# Residue replacements in an antibody Fv against a DUF6508 protein

The target was a DUF6508 domain-containing protein from Pseudomonas akapageensis.

Target sequence: MEKLPPLSDQALGYVLQFAPSAALLKQLGEDSPQWEEAMMVFQRVLYATRFMAPFDWMKAFSGSKRAEMEDASLLDTADIEQVRRLLIAHVRADRFCPGHLSSIIRDGYLDRALDRLRVLSVAP

Starting Fv, with VH and VL each numbered sequentially: VH: EVQLVESGGGLVQPGGSLRLSCAASGFTSKYSQTHWVRQAPGKGLEWVASIGLRVGVASYADSVKGRFTISADTSKNTAYLQMNSLRAEDTAVYYCARSFFAYLEYWGQGTLVTVSS VL: DIQMTQSPSSLSASVGDRVTITCRASQSIFPVVAWYQQKPGKAPKLLIYSNDILYSGVPSRFSGSRSGTDFTLTISSLQPEDFATYYCQQSDYGIITFGQGTKVEIK

In silico complex, binder last:
Amino acid sequence: MEKLPPLSDQALGYVLQFAPSAALLKQLGEDSPQWEEAMMVFQRVLYATRFMAPFDWMKAFSGSKRAEMEDASLLDTADIEQVRRLLIAHVRADRFCPGHLSSIIRDGYLDRALDRLRVLSVAP
Amino acid sequence: EVQLVESGGGLVQPGGSLRLSCAASGFTSKYSQTHWVRQAPGKGLEWVASIGLRVGVASYADSVKGRFTISADTSKNTAYLQMNSLRAEDTAVYYCARSFFAYLEYWGQGTLVTVSS
Amino acid sequence: DIQMTQSPSSLSASVGDRVTITCRASQSIFPVVAWYQQKPGKAPKLLIYSNDILYSGVPSRFSGSRSGTDFTLTISSLQPEDFATYYCQQSDYGIITFGQGTKVEIK
């Protein structure tokens, strides 16, 4: 699997700061202009920090690896690079499936991924 | 194995309405979308509408916006296409298909809709 | 609106021939194309997804490639069961576009 370009601690910090939560979605409502703005800001942060990086996500999660995008429990043991690949895949999938990213936020998937990233980034 | 069965096609007059169903059985992906794709006699494939089964967000081709409504009932693993204000150019075989994101993995056998006086 | 233009619109070929079908996007798209085969009276079947990945059960004589906005389906040695119509397909923000089709006929 192709390695992603390195991500600075500062870049990761911005991603964690601007990532919307399931709680925020519940507070604002999925159809609200405020939610649309939060999603737009988050995606802009992902690209500006270079969290988004080139890799062939459809090939990476094809065949038997398709389940890796679907099973949120796999996040709990993933390393930083795997969590990042999964998040990139879901962000890009939204382009094909309107409402996809909001749906995985509502389901708690993003919260779980960010919790994993926080655990991995806190280690001295 | 995923199987898709369309139903509800038939003969209808211009301006009329018809409701198509796409019943699915077998294993399905959490992120699956259902699509309706039509094919006029002797013509190519034309996408009509899509809906995410769990998300519920729909997309439509410009040619059917405002006239067709796609919906889903996840408890029955079934999608529907409500077609209103039908025109002669809507005459086609209507296929339902299931996708994993960008590609249409499973297809039904199609149901014929004929719009004619 | 993205248009997918296939060429040729039809071709005649013999069993054993190498066949190449090209699909061109009218503008820059996300570089993911799928290819489908359809026989008369039948539903389409997925052949290739993500430009070059063979779907399960598809013979290895089928291959796909991309160069910029040009996408290619190749059949290395045409078989009797390959006489069919082929479609390319792209998806962008929930909007799906098919090419107009390429009919492969027996010479």

All structures and outcomes here came from prediction rather than measurement, and real binding may differ.

1. Replacing the framework residue VL Tyr49 with Gln was predicted to be tolerated. The tyrosine had rested against Ser62 in a target loop, whereas the glutamine found no stable partner. VH Tyr103 also lost its hydrogen bond to target Arg66, so neither interaction seemed essential. The starting Fv remained the parent sequence.

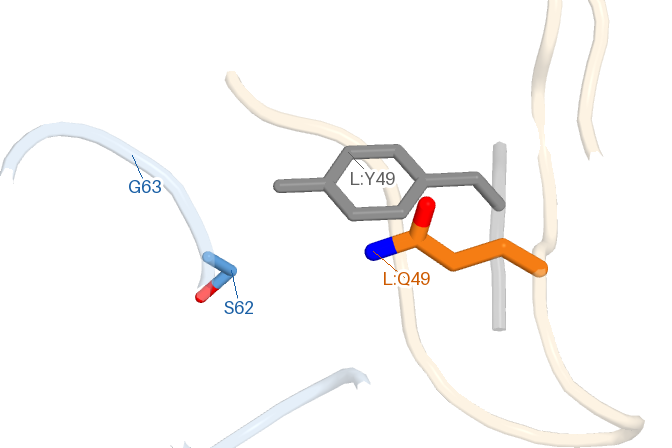
VL Tyr49 to Gln beside target Ser62 and Gly63, with the old side chain in gray, the new one in orange and target residues in blue. These views use one predicted model apiece and draw its polar contacts as dashes; the discussion ignores those that don't recur across predictions.

2. VL Val32 to His, in CDR-L1, gave neither a predicted gain nor a loss. Like valine, histidine lay against target Met58 and Phe96, suggesting that this hydrophobic patch could accommodate a larger, more polar neighbour. The replacement was not kept.

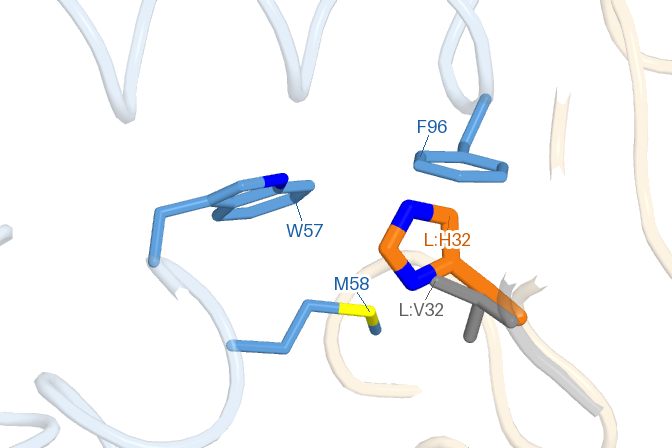
VL Val32 to His with target Trp57, Met58 and Phe96.

3. Combining VL Tyr49 to His with VL Tyr93 to Ile, in CDR-L3, was also predicted to be neutral. The contact with target Ser62 again disappeared. Isoleucine gave up the tyrosine's packing against target Arg95 but retained the main-chain hydrogen bond to it, which needs no particular side chain. The parent sequence stood.

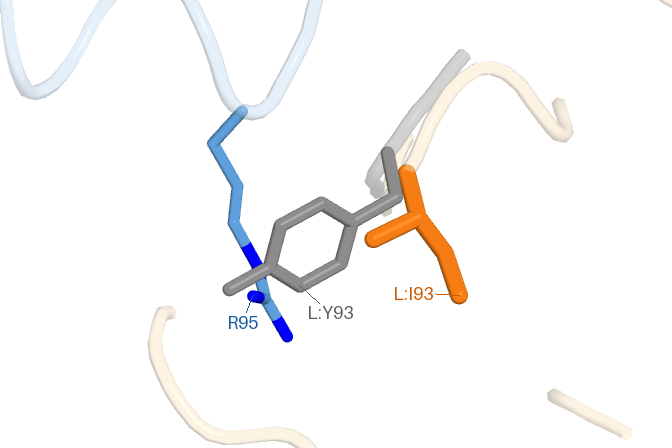
VL Tyr93 to Ile next to target Arg95.

4. In CDR-H1, VH Tyr31 to Asn was predicted to be tolerated. The ring had spanned target Glu70, His90, His100 and Ile104, while the shorter asparagine reached only Glu70. VH Arg54 came to lie against target Ser103 and Ile104, which may have compensated. The tyrosine was retained.

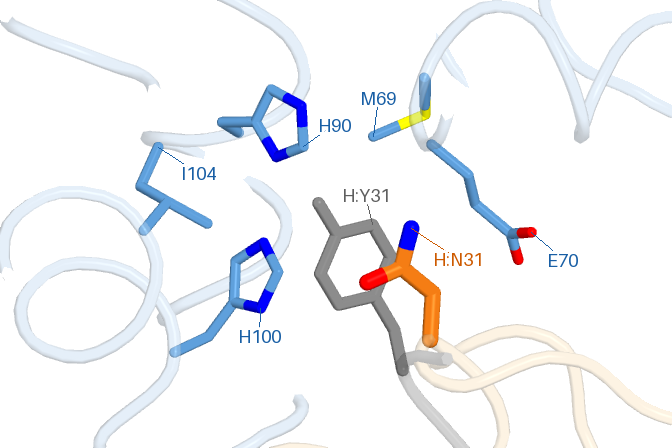
VH Tyr31 to Asn among target Glu70, His90, His100 and Ile104.

5. VH Ser29 to Thr, in CDR-H1, together with VL Gly94 to Arg, in CDR-L3, produced a predicted loss and was discarded. Threonine preserved the hydrogen bond to target Glu70. Arginine touched target Pro98 but lacked the glycine's backbone bond to target Arg95. That bond had vanished harmlessly in designs 2 and 3, so bulk or positive charge near Arg95 was a likelier cause, although neither replacement was tested alone.

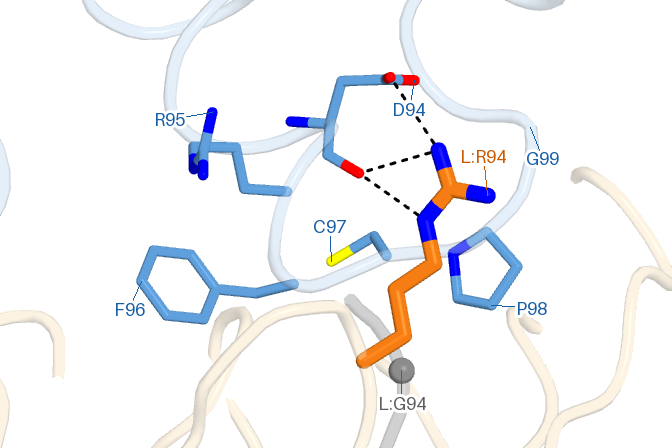
VL Gly94 to Arg alongside target Arg95, Phe96 and Pro98.

6. VH Phe100 to Trp, in CDR-H3, was predicted to be advantageous. Phenylalanine had leaned only on target Arg66, whereas the indole also reached Trp57, Phe61 and Met69. The broader ring probably buried more of this aromatic and sulfur-containing surface. This design became the parent sequence.

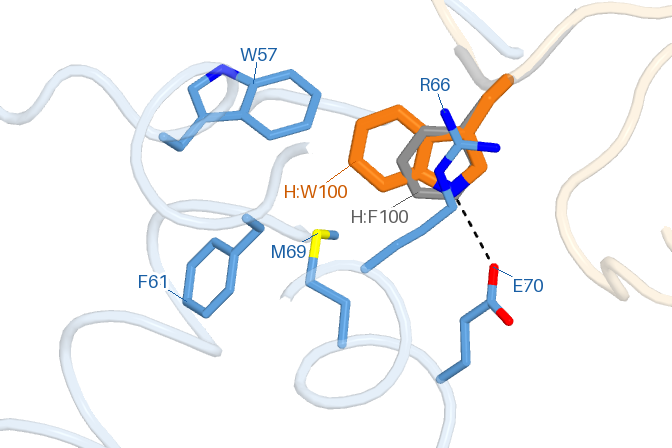
VH Phe100 to Trp against target Trp57, Phe61, Arg66 and Met69.

7. A predicted loss followed from VH Tyr31 to Asp with VL Tyr93 to Gly. Aspartate surrendered the ring's packing and placed a negative charge near target Glu70, and neighbouring VH Lys30 lost its hold on that residue. Glycine kept the backbone bond to target Arg95. Since uncharged Asn had been tolerated at VH 31, repulsion was a plausible cause, though a more flexible CDR-L3 could have contributed. Both tyrosines stayed.

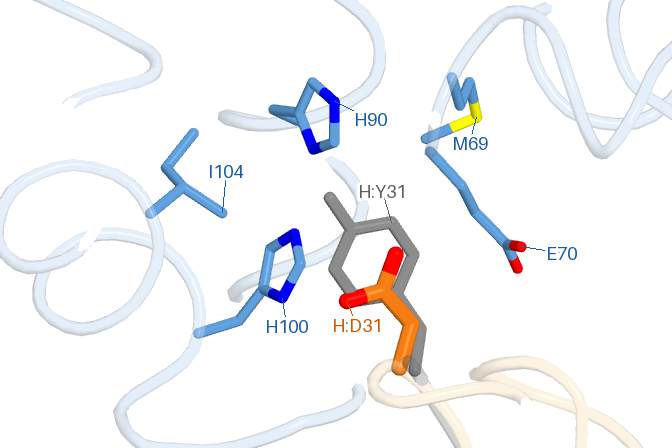
VH Tyr31 to Asp near target Glu70, His100 and Ile104.

8. VH Ser59 to Arg in CDR-H2, VH Tyr103 to Phe in CDR-H3 and VL Ser50 to Ala in CDR-L2 were together predicted to be damaging. Arginine settled against target Pro98, which serine had only grazed, and alanine stayed on target Met58. Phenylalanine also met Met58 but had no hydroxyl to bond with target Arg66, while VH Trp100 slipped off target Met69. No single cause stood out, and the parent sequence was unchanged.

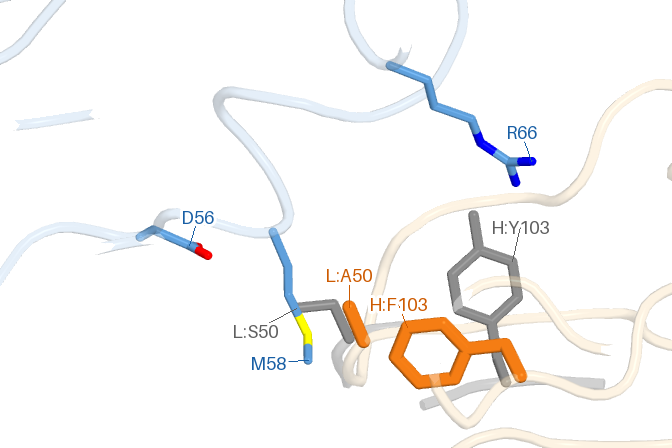
VL Ser50 to Ala and VH Tyr103 to Phe with target Asp56, Met58 and Arg66.

9. Pairing VH Val57 to Gln, in CDR-H2, with VH Phe101 to Met, in CDR-H3, gave a predicted loss. Glutamine stayed on target Pro98 and added a hydrogen bond to the Gly99 backbone. The phenylalanine had sat among target Trp57, Met69, Ala93, Cys97 and His100, and methionine failed to reach Cys97 and His100. Poorer filling of this pocket probably outweighed the new bond, and the pair was dropped.

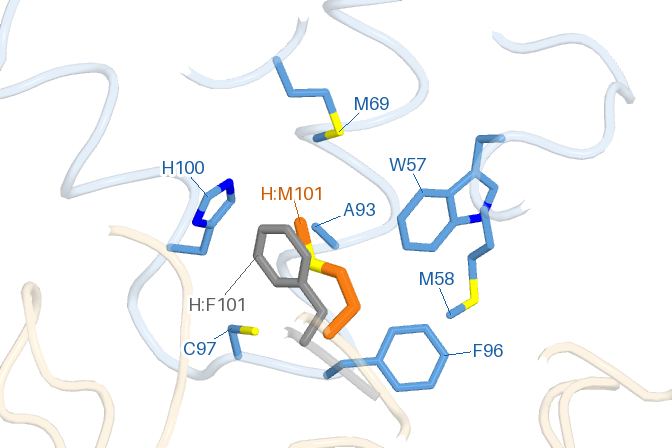
VH Phe101 to Met amid target Trp57, Met69, Ala93, Cys97 and His100.

10. VH Arg54 to Ser in CDR-H2, VH Tyr103 to Phe and VL Phe30 to Ser in CDR-L1 were predicted to be tolerated as a set. VH 54 lost its salt bridge to target Asp107 and hydrogen bond to Ser103, and VH 103 again traded target Arg66 for Met58. VL 30 exchanged packing on target Arg95 and Phe96 for a backbone hydrogen bond to Arg95. The contacts did not explain why so much could go at no apparent cost. None was carried forward.

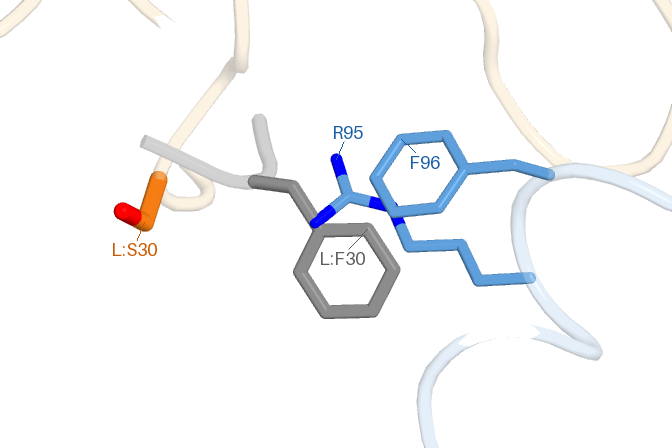
VL Phe30 to Ser beside target Arg95 and Phe96.

11. VH Glu105 to Asn, in CDR-H3, plus VL Phe30 to Leu caused a large predicted loss. Leucine maintained the contacts with target Arg95 and Phe96. Asparagine could not replace the salt bridge to target Arg66, and the bond from VH Tyr103 to that arginine went too. As VL 30 had accepted even serine, the missing negative charge was the stronger suspect. The parent sequence was retained.

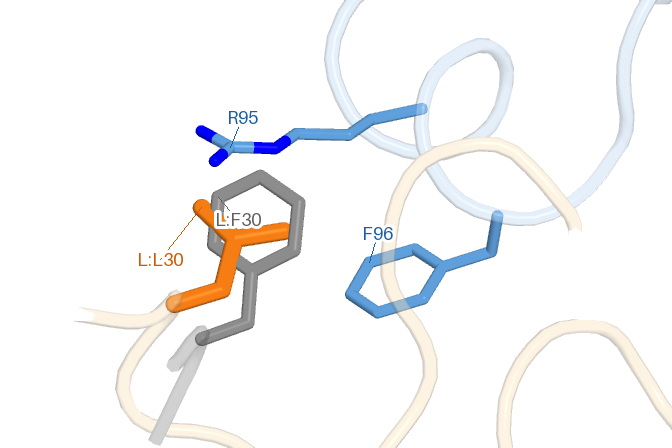
VL Phe30 to Leu against target Arg95 and Phe96.

12. VH Ser29 to Glu, VH Trp100 to Tyr and VL Asp92 to Asn, in CDR-L3, together brought a predicted gain. Glutamate exchanged serine's hydrogen bond to target Glu70 for packing there and a salt bridge to Arg66. Tyrosine left target Trp57 and Phe61 but stayed on Arg66 and Met69 and hydrogen-bonded to Glu70. Asparagine held target Arg95 by a hydrogen bond instead of a salt bridge. The backbones of VH Lys30 and Tyr31 also bonded to target Glu70, and VH Tyr31 to target Asp107. This richer polar network may explain the gain, and all three replacements entered the parent sequence.

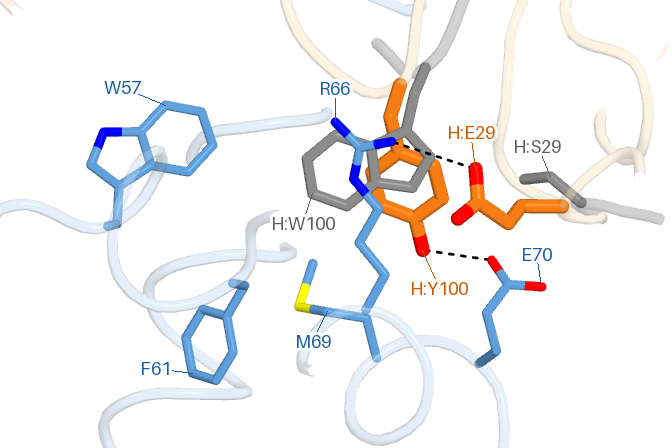
VH Trp100 to Tyr and VH Ser29 to Glu around target Trp57, Arg66, Met69 and Glu70.

13. VH Tyr31 to Lys, VH Tyr103 to Arg and VL Ile53 to Val, in CDR-L2, were predicted to be severely damaging and were rejected. The complex could not be modelled reliably, so the new contacts were unknown. In the parent sequence, VH Tyr31 had bridged target Glu70 and Asp107, VH Tyr103 had bonded to target Arg66, and VL Ile53 had touched target Lys59. An arginine facing Arg66 might have been repelled, but that remained conjecture.

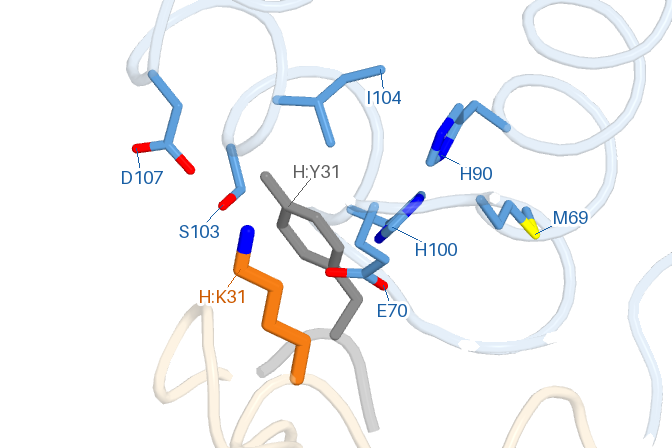
VH Tyr31 to Lys with target Glu70, His100, Ile104 and Asp107.

14. VH Val55 to Ser in CDR-H2 with VL Ser91 to Ile in CDR-L3 was predicted to be advantageous. Serine remained on target Gly99 but released His100. Isoleucine, like the serine it replaced, contacted target Phe96, and presumably offered the ring a better nonpolar partner. VL Gly94 gained a main-chain bond to target Phe96, and VH Arg54 packed against target Ser103. The credit could not be divided, and both replacements joined the parent sequence.

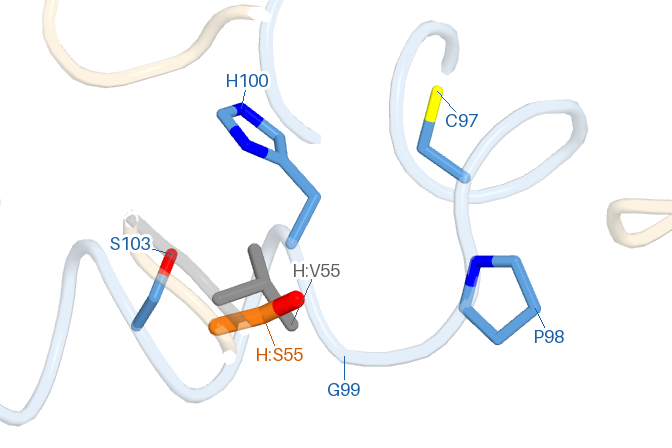
VH Val55 to Ser near target Pro98, Gly99 and His100.

15. The predicted loss from VH Glu29 to Asp with VH Phe101 to Leu was large. Aspartate kept the salt bridge to target Arg66 but brought its charge close to Glu70. Leucine touched target Trp57 and Met58, abandoning Met69, Ala93, Cys97 and His100. Repulsion and an underfilled pocket, as in design 9, could both have contributed. Neither replacement was kept.

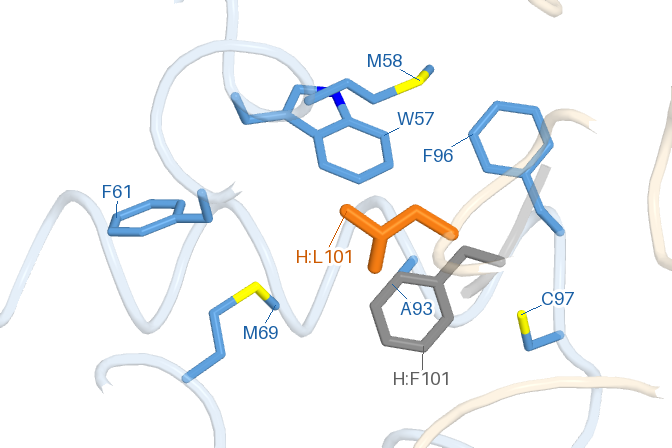
VH Phe101 to Leu among target Trp57, Met58, Met69, Ala93 and Cys97.

16. Changing VH Tyr100 to Met, VH Tyr103 to Glu and VL Val32 to Leu was predicted to be strongly damaging. Methionine touched only target Met69, giving up Arg66 and Glu70. Glutamate lay against target Met58 rather than pairing with Arg66, and leucine kept target Phe96 but lost Met58. VH Phe101 also drew away from target Cys97 and His100, suggesting that CDR-H3 as a whole sat less well. The parent sequence stayed.

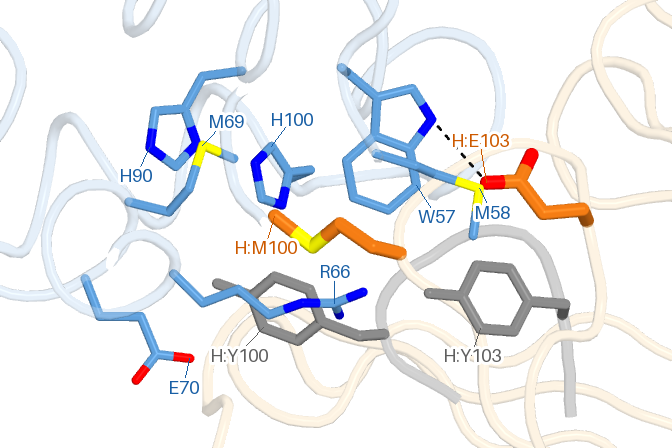
VH Tyr100 to Met and VH Tyr103 to Glu with target Met58, Arg66, Met69 and Glu70.

17. VH Tyr31 to Trp with VL Gly94 to Val led to a large predicted loss and was set aside. Tryptophan still covered target Glu70, His100 and Ile104 but lost the hydrogen bonds to Glu70 and Asp107. Valine touched target Pro98, as arginine had in design 5, and the main-chain bonds from VL 93 and 94 to target Arg95 and Phe96 both disappeared. This hinted that CDR-L3 needed glycine to approach closely, though the tryptophan may have shared the blame.

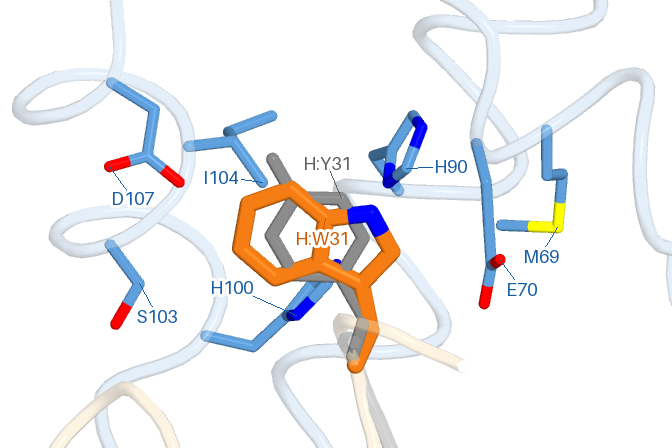
VH Tyr31 to Trp beside target Glu70, His100, Ile104 and Asp107.

Design 14 was the best overall, a large predicted gain over the start with a confidently modelled interface. It carried VH Ser29 to Glu, Val55 to Ser and Phe100 to Tyr, and VL Ser91 to Ile and Asp92 to Asn.

Final sequence: VH: EVQLVESGGGLVQPGGSLRLSCAASGFTEKYSQTHWVRQAPGKGLEWVASIGLRSGVASYADSVKGRFTISADTSKNTAYLQMNSLRAEDTAVYYCARSYFAYLEYWGQGTLVTVSS VL: DIQMTQSPSSLSASVGDRVTITCRASQSIFPVVAWYQQKPGKAPKLLIYSNDILYSGVPSRFSGSRSGTDFTLTISSLQPEDFATYYCQQINYGIITFGQGTKVEIK

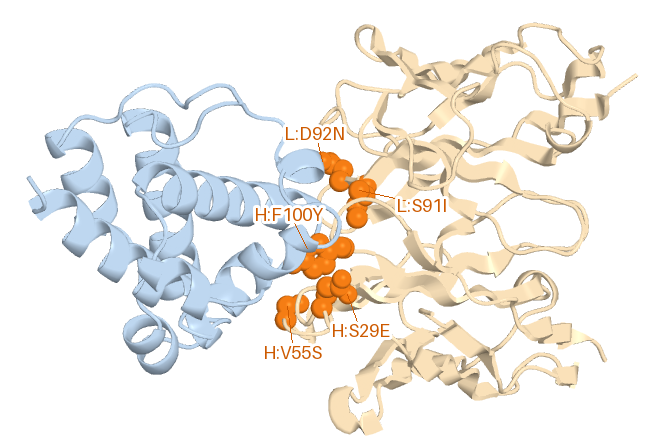
The final complex, with the target in pale blue, the Fv in pale orange and side chains differing from the start as orange spheres.

The predictions favored an aromatic CDR-H3, with Phe at VH 101 filling the pocket between target Trp57, Met69 and His100, and Trp or Tyr at VH 100 beside target Arg66. They favored glutamates at VH 29 and 105 to pair with that helical arginine, and Tyr at VH 31 to link target Glu70 and Asp107. Around target Arg95 and Phe96, the preferred CDR-L3 had nonpolar Ile at VL 91, hydrogen-bonding Asn at VL 92 and Gly at VL 94, while a small Ser at VH 55 suited target Gly99. VL 30, 32 and 49 appeared more permissive.

The predictions disfavored designs with nonaromatic residues at VH 100 or 101, aspartate near target Glu70, charged residues at VH 103, a neutral VH 105 or a side chain at VL 94. Most of these preferences were inferred from combined replacements, and only the predicted gain from VH Phe100 to Trp was isolated.